User: The target is a putative DNA-binding protein from TACK group archaea: MLEVQPPISRFFPFPQSNRAPIYLEPAELEALRLVDLEGLSQEDAGERMKVSRGTVWRLLQSARKKVVQALTEGRPIFINP

The starting design is an antibody Fv: VH: EVQLVESGGGLVQPGGSLRLSCAASGFILSLYYMHWVRQAPGKGLEWVAGIYSYTGYTYYADSVKGRFTISADTSKNTAYLQMNSLRAEDTAVYYCARRSMGPYPDLDYWGQGTLVTVSS VL: DIQMTQSPSSLSASVGDRVTITCRASQFIRYANVAWYQQKPGKAPKLLIYGVSNLQSGVPSRFSGSGSGTDFTLTISSLQPEDFATYYCQQYYENRYTFGQGTKVEIK

How does it sit?

Reply: All structures and outcomes here are computed, not measured. Numbering is sequential along each chain, with HC and LC marking the antibody's heavy and light chains.

CDR-H3 lies along target Ile22 and Tyr23 and reaches Lys66 and Arg75. Tyrosine-rich CDR-H2 covers target Pro26, Ala27 and Pro81, while LC Tyr31 rests in a patch around target Pro21 and Phe78.

User: What does HC p.Met101Gly/LC p.Arg30Ile do?

Reply: It scores above the start and becomes the best design so far. In CDR-H3, glycine gives up methionine's packing against target Leu59 but keeps the backbone hydrogen bond to Lys66, which needs no side chain. In CDR-L1, isoleucine rests against target Asn18, where arginine made a hydrogen bond. Either mutation could account for the gain.

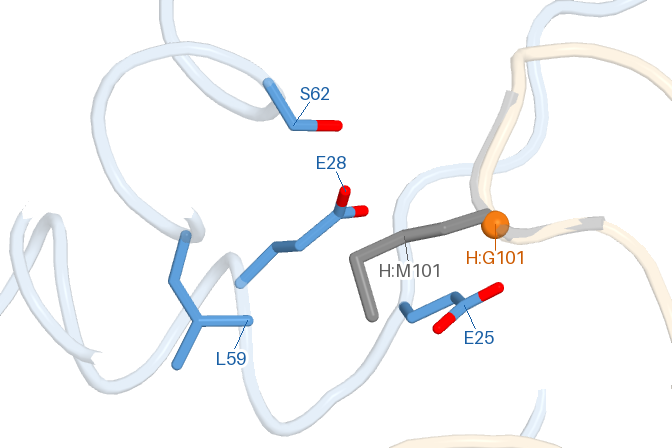
HC p.Met101Gly near target Leu59 and Ser62, with the old side chain gray, the new one orange and target residues blue. Dashes in these pictures mark polar contacts in a single prediction; only those that persist from model to model count as bonds in the text.

User: And HC p.Arg99Ser/LC p.Tyr31Phe on top of that?

Reply: Predicted affinity is far lower, and no reliable pose emerges. HC Arg99 only grazes target Tyr23 and Glu25, though it may support CDR-H3. Phenylalanine keeps the LC Tyr31 ring but lacks the hydroxyl that bonds to target Gln16. The two effects cannot be separated.

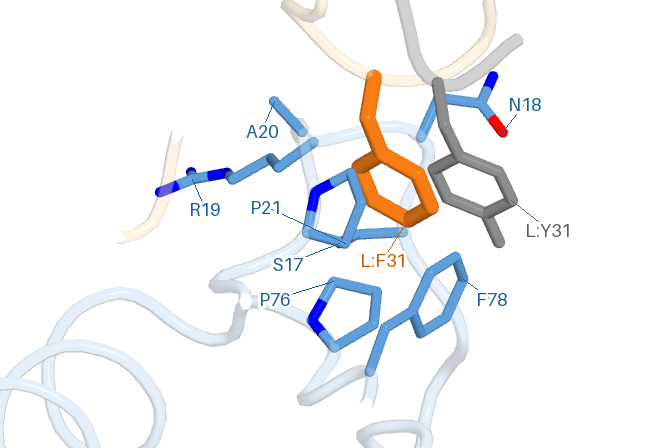
LC p.Tyr31Phe laid onto the earlier pose, near target Pro21, Pro76 and Phe78.

User: How about HC p.Tyr54Gly/p.Tyr57Asp/p.Pro105Ala?

Reply: This candidate scores far below the best design so far and cannot be placed confidently. Beforehand, HC Tyr54 lies against target Ala27 and Met49, HC Tyr57 against Pro81, and HC Pro105 against Tyr23. Removing these rings together probably strips away too much nonpolar contact.

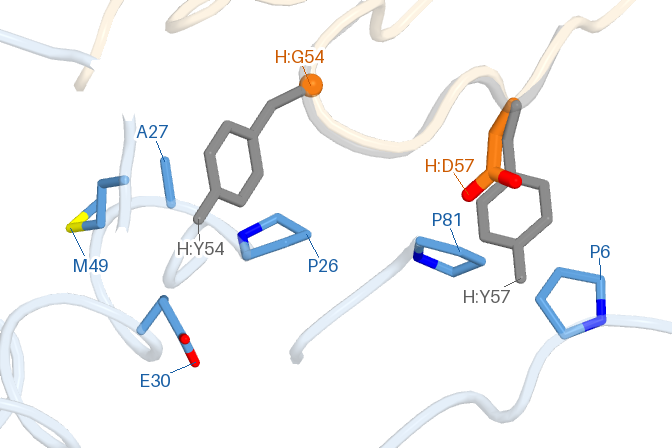
HC p.Tyr54Gly/p.Tyr57Asp laid onto the earlier pose, near target Ala27, Met49 and Pro81.

User: What happens with HC p.Tyr57Thr/LC p.Tyr31Arg?

Reply: Predicted affinity is again far lower, with an uncertain pose. Threonine may not reach target Pro81, and arginine brings charge to the largely nonpolar patch that LC Tyr31 occupies. Either could be responsible.

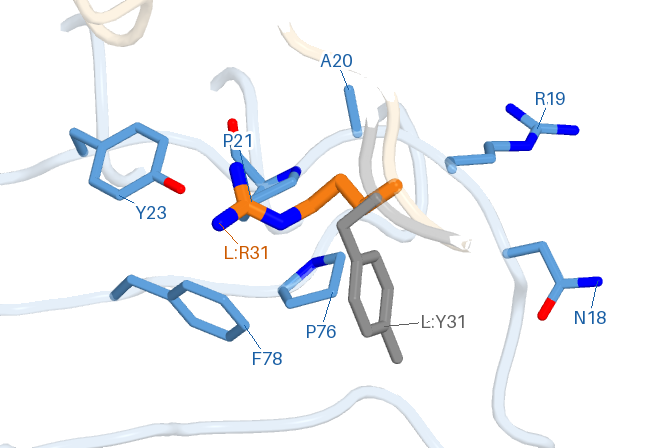
LC p.Tyr31Arg laid onto the earlier pose, near target Arg19, Pro21 and Phe78.

User: And HC p.Tyr52Phe/LC p.Glu94Arg?

Reply: It scores far below the best design so far, without a dependable pose. HC Tyr52 sits on target Pro26 and hydrogen-bonds to the Ala27 backbone, a bond phenylalanine cannot make. In CDR-L3, Glu94 forms a salt bridge with target Arg10, so reversing its charge may add repulsion.

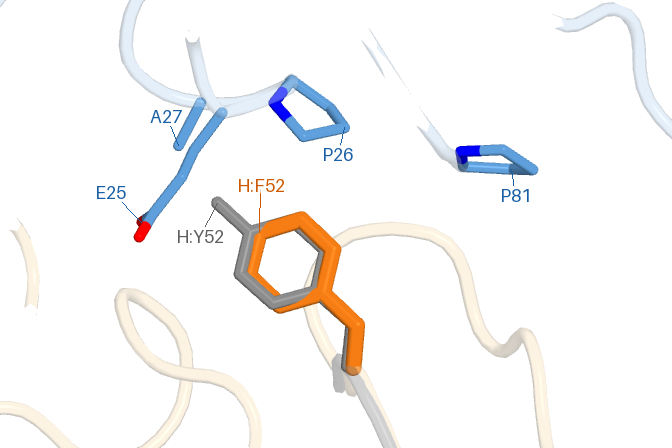
HC p.Tyr52Phe laid onto the earlier pose, near target Pro26 and Ala27.

User: What about HC p.Ser30Arg?

Reply: Predicted affinity is higher, and the mutation is kept. This CDR-H1 serine has no lasting target contact, whereas arginine hydrogen-bonds to the backbone of target Met49 and Lys50. Neighboring HC Leu31 also gains contact with target Val51. Arginine's length probably lets it reach carbonyls that serine cannot.

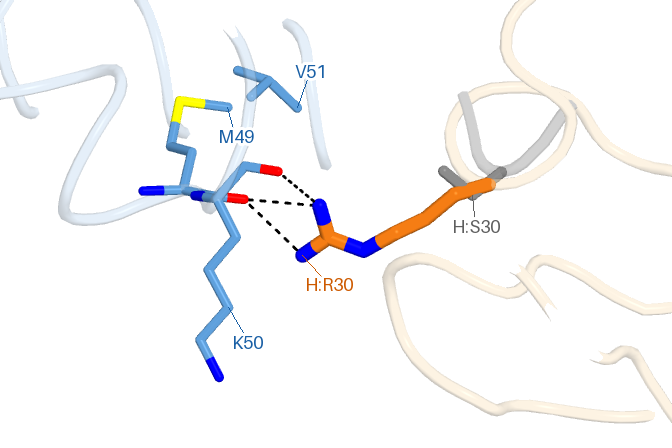
HC p.Ser30Arg beside target Met49, Lys50 and Val51.

User: How does HC p.Tyr52Leu fare?

Reply: It scores below the best design so far. Leucine still covers target Pro26, now joined by HC Tyr54, but the bond to the target's Ala27 backbone disappears. Nonpolar contact alone apparently cannot replace tyrosine's ring and hydroxyl.

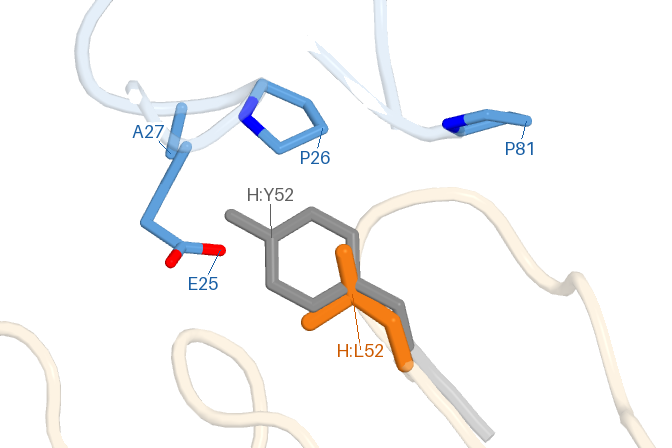
HC p.Tyr52Leu beside target Pro26 and Ala27.

User: And HC p.Ile28Leu/LC p.Tyr93Asp/LC p.Glu94Asp?

Reply: This candidate scores above the best design so far, and all three mutations carry forward. HC Leu28 only brushes target Thr55, where isoleucine sat closely. Neither aspartate contacts the target steadily, so LC Tyr93's faint touch and LC Glu94's salt bridge, both with target Arg10, are gone. LC Tyr31 also loses target Asn18 and Pro76, while LC Asn95 gains a hydrogen bond to target Asn80. These changes, mostly losses, do not readily explain the improvement.

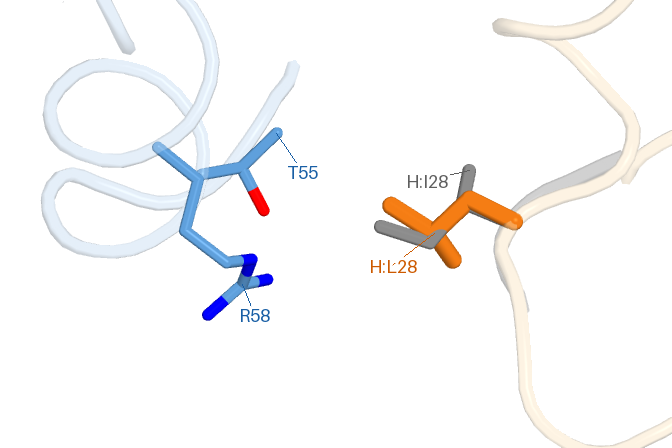
HC p.Ile28Leu near target Thr55 and Arg58.

User: What does HC p.Gly102Ala/LC p.Tyr92Phe do?

Reply: Predicted affinity is lower. Alanine loses glycine's backbone hydrogen bond to target Lys66, perhaps because its methyl group alters the loop. Phenylalanine stays against target Tyr23 but has no hydroxyl to bond with Asn80. Either loss may matter.

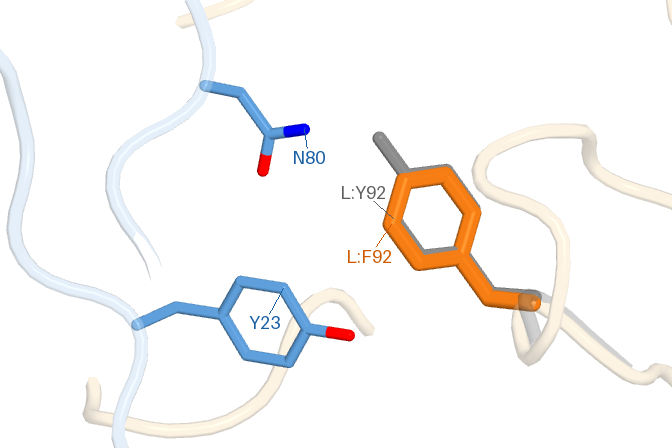
LC p.Tyr92Phe beside target Tyr23 and Asn80.

User: How about HC p.Tyr52Ala/p.Tyr57Arg?

Reply: The pair scores far below the best design so far. Alanine loses target Pro26 and Ala27, while arginine keeps target Pro81 but not Pro6. Elsewhere, HC Arg30 loses its bond to target Lys50, HC Tyr33 its packing against Pro81, and LC Asn95 its bond to Asn80. The disturbance seems to spread beyond CDR-H2.

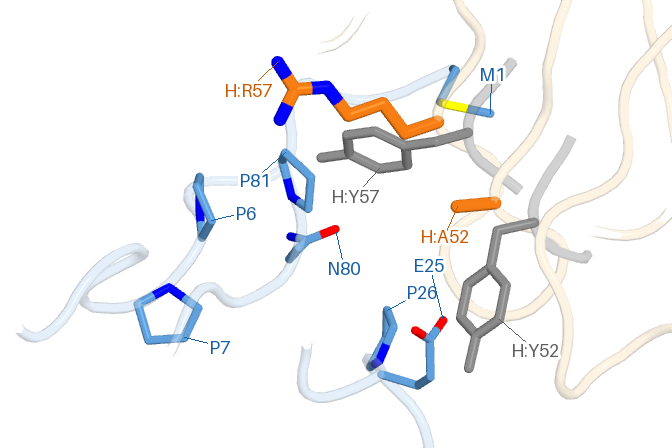
HC p.Tyr52Ala/p.Tyr57Arg near target Pro6, Pro26 and Pro81.

User: And HC p.Tyr52Leu/p.Tyr57Met?

Reply: Here predicted affinity is lower. Leucine again keeps target Pro26 without the Ala27 bond, and methionine fails to settle on Pro6 and Pro81, which may prefer a flat ring. HC Tyr33 loses its bonds to the target backbone, and HC Tyr54 leaves target Met49. New contacts from HC Tyr59 and LC Asn95 apparently do not compensate. Since the leucine is unfavorable alone, methionine's share is unclear.

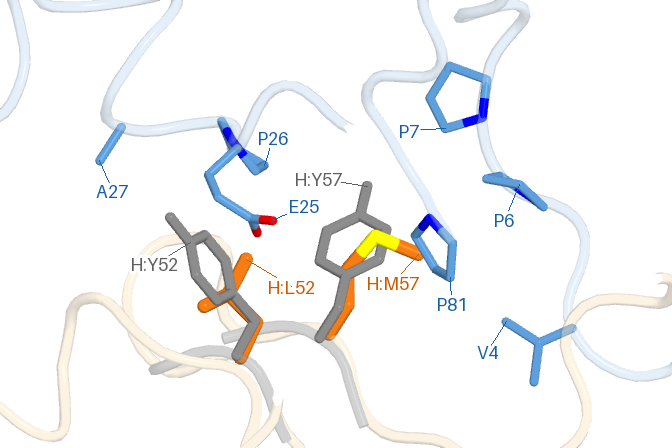
HC p.Tyr52Leu/p.Tyr57Met near target Pro6, Pro26, Ala27 and Pro81.

User: What happens with HC p.Gly101Asp?

Reply: It scores about level with the best design so far, so glycine stays. Both residues bond to target Lys66 through their backbone, which probably explains the tolerance.

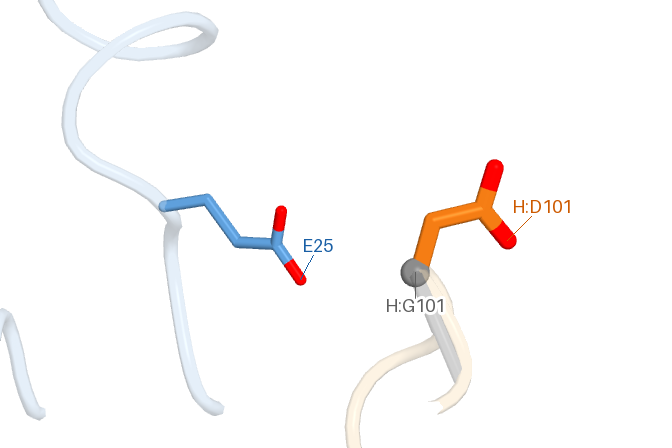
HC p.Gly101Asp near target Glu25.

User: And LC p.Tyr31Trp?

Reply: Predicted affinity is essentially unchanged, and tyrosine is retained. Tryptophan keeps target Pro21 and Phe78 and adds Phe12, while LC Ala32 meets target Ala20. The patch seems to accept a larger ring without rewarding it.

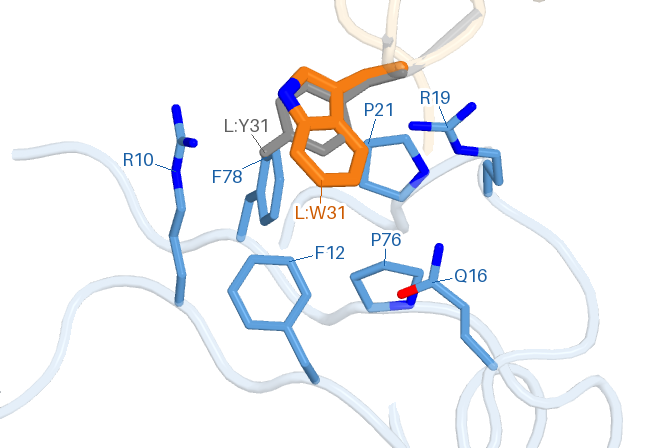
LC p.Tyr31Trp beside target Phe12, Pro21 and Phe78.

User: How does HC p.Leu31Ile compare?

Reply: It scores about the same, so leucine remains. Both side chains lie against target Leu59, and isoleucine also reaches Ala27. Their similar size and nonpolar character probably make them interchangeable here.

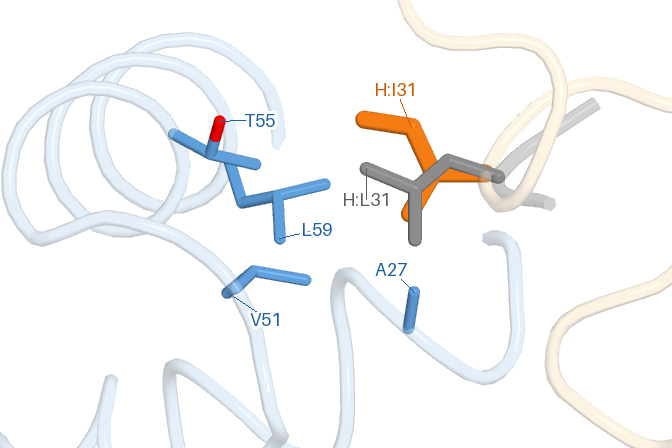
HC p.Leu31Ile near target Ala27, Thr55 and Leu59.

User: What about HC p.Tyr104Gly?

Reply: This candidate scores below the best design so far. Glycine loses tyrosine's hydrogen bond to target Arg75 and only skims Tyr23. LC Tyr31 regains target Gln16 and Pro76, while LC Asn95 trades its bond to target Asn80 for simple packing. The lost bonds, and perhaps a floppier CDR-H3, could explain the drop.

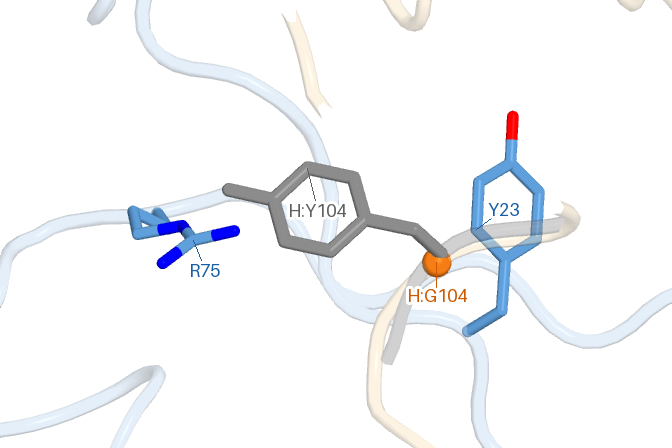
HC p.Tyr104Gly near target Tyr23 and Arg75.

User: Which design is best overall?

Reply: The one combining HC p.Ile28Leu/p.Ser30Arg/p.Met101Gly with LC p.Arg30Ile/p.Tyr93Asp/p.Glu94Asp. It scores far above the start, with a confidently modelled interface.

Its sequences are: VH: EVQLVESGGGLVQPGGSLRLSCAASGFLLRLYYMHWVRQAPGKGLEWVAGIYSYTGYTYYADSVKGRFTISADTSKNTAYLQMNSLRAEDTAVYYCARRSGGPYPDLDYWGQGTLVTVSS VL: DIQMTQSPSSLSASVGDRVTITCRASQFIIYANVAWYQQKPGKAPKLLIYGVSNLQSGVPSRFSGSGSGTDFTLTISSLQPEDFATYYCQQYDDNRYTFGQGTKVEIK

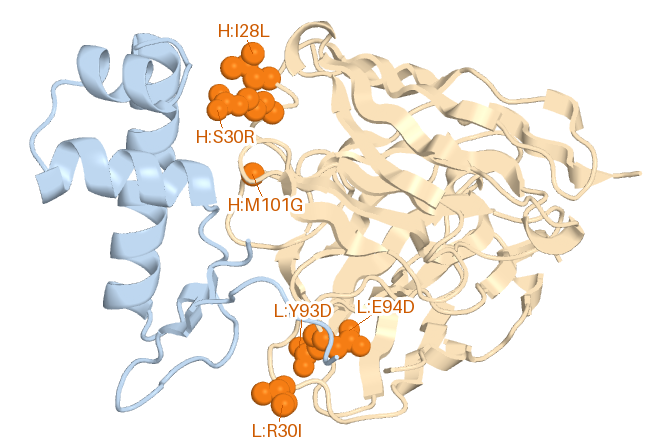
The whole final complex, with the target pale blue, the binder pale orange and side chains that differ from the start as orange spheres.

User: What does this target want from a binder?

Reply: The predictions favor aromatic rings against its prolines and hydrogen bonds to its exposed backbone. Single mutations support tyrosine at HC 52 for target Pro26 and Ala27, arginine at HC 30 for Met49 and Lys50, and tyrosine at HC 104 for Arg75. Combined mutations suggest, less firmly, keeping HC Tyr54, Tyr57, Arg99, Gly102 and Pro105, plus LC Tyr92.

There is room for tyrosine or tryptophan at LC 31, leucine or isoleucine at HC 31, and glycine or aspartate at HC 101. The salt bridge to target Arg10 appears dispensable, though a positive charge at LC 94 is suspect. Above all, the predictions favor keeping the central tyrosines over replacing them with small, aliphatic or charged residues.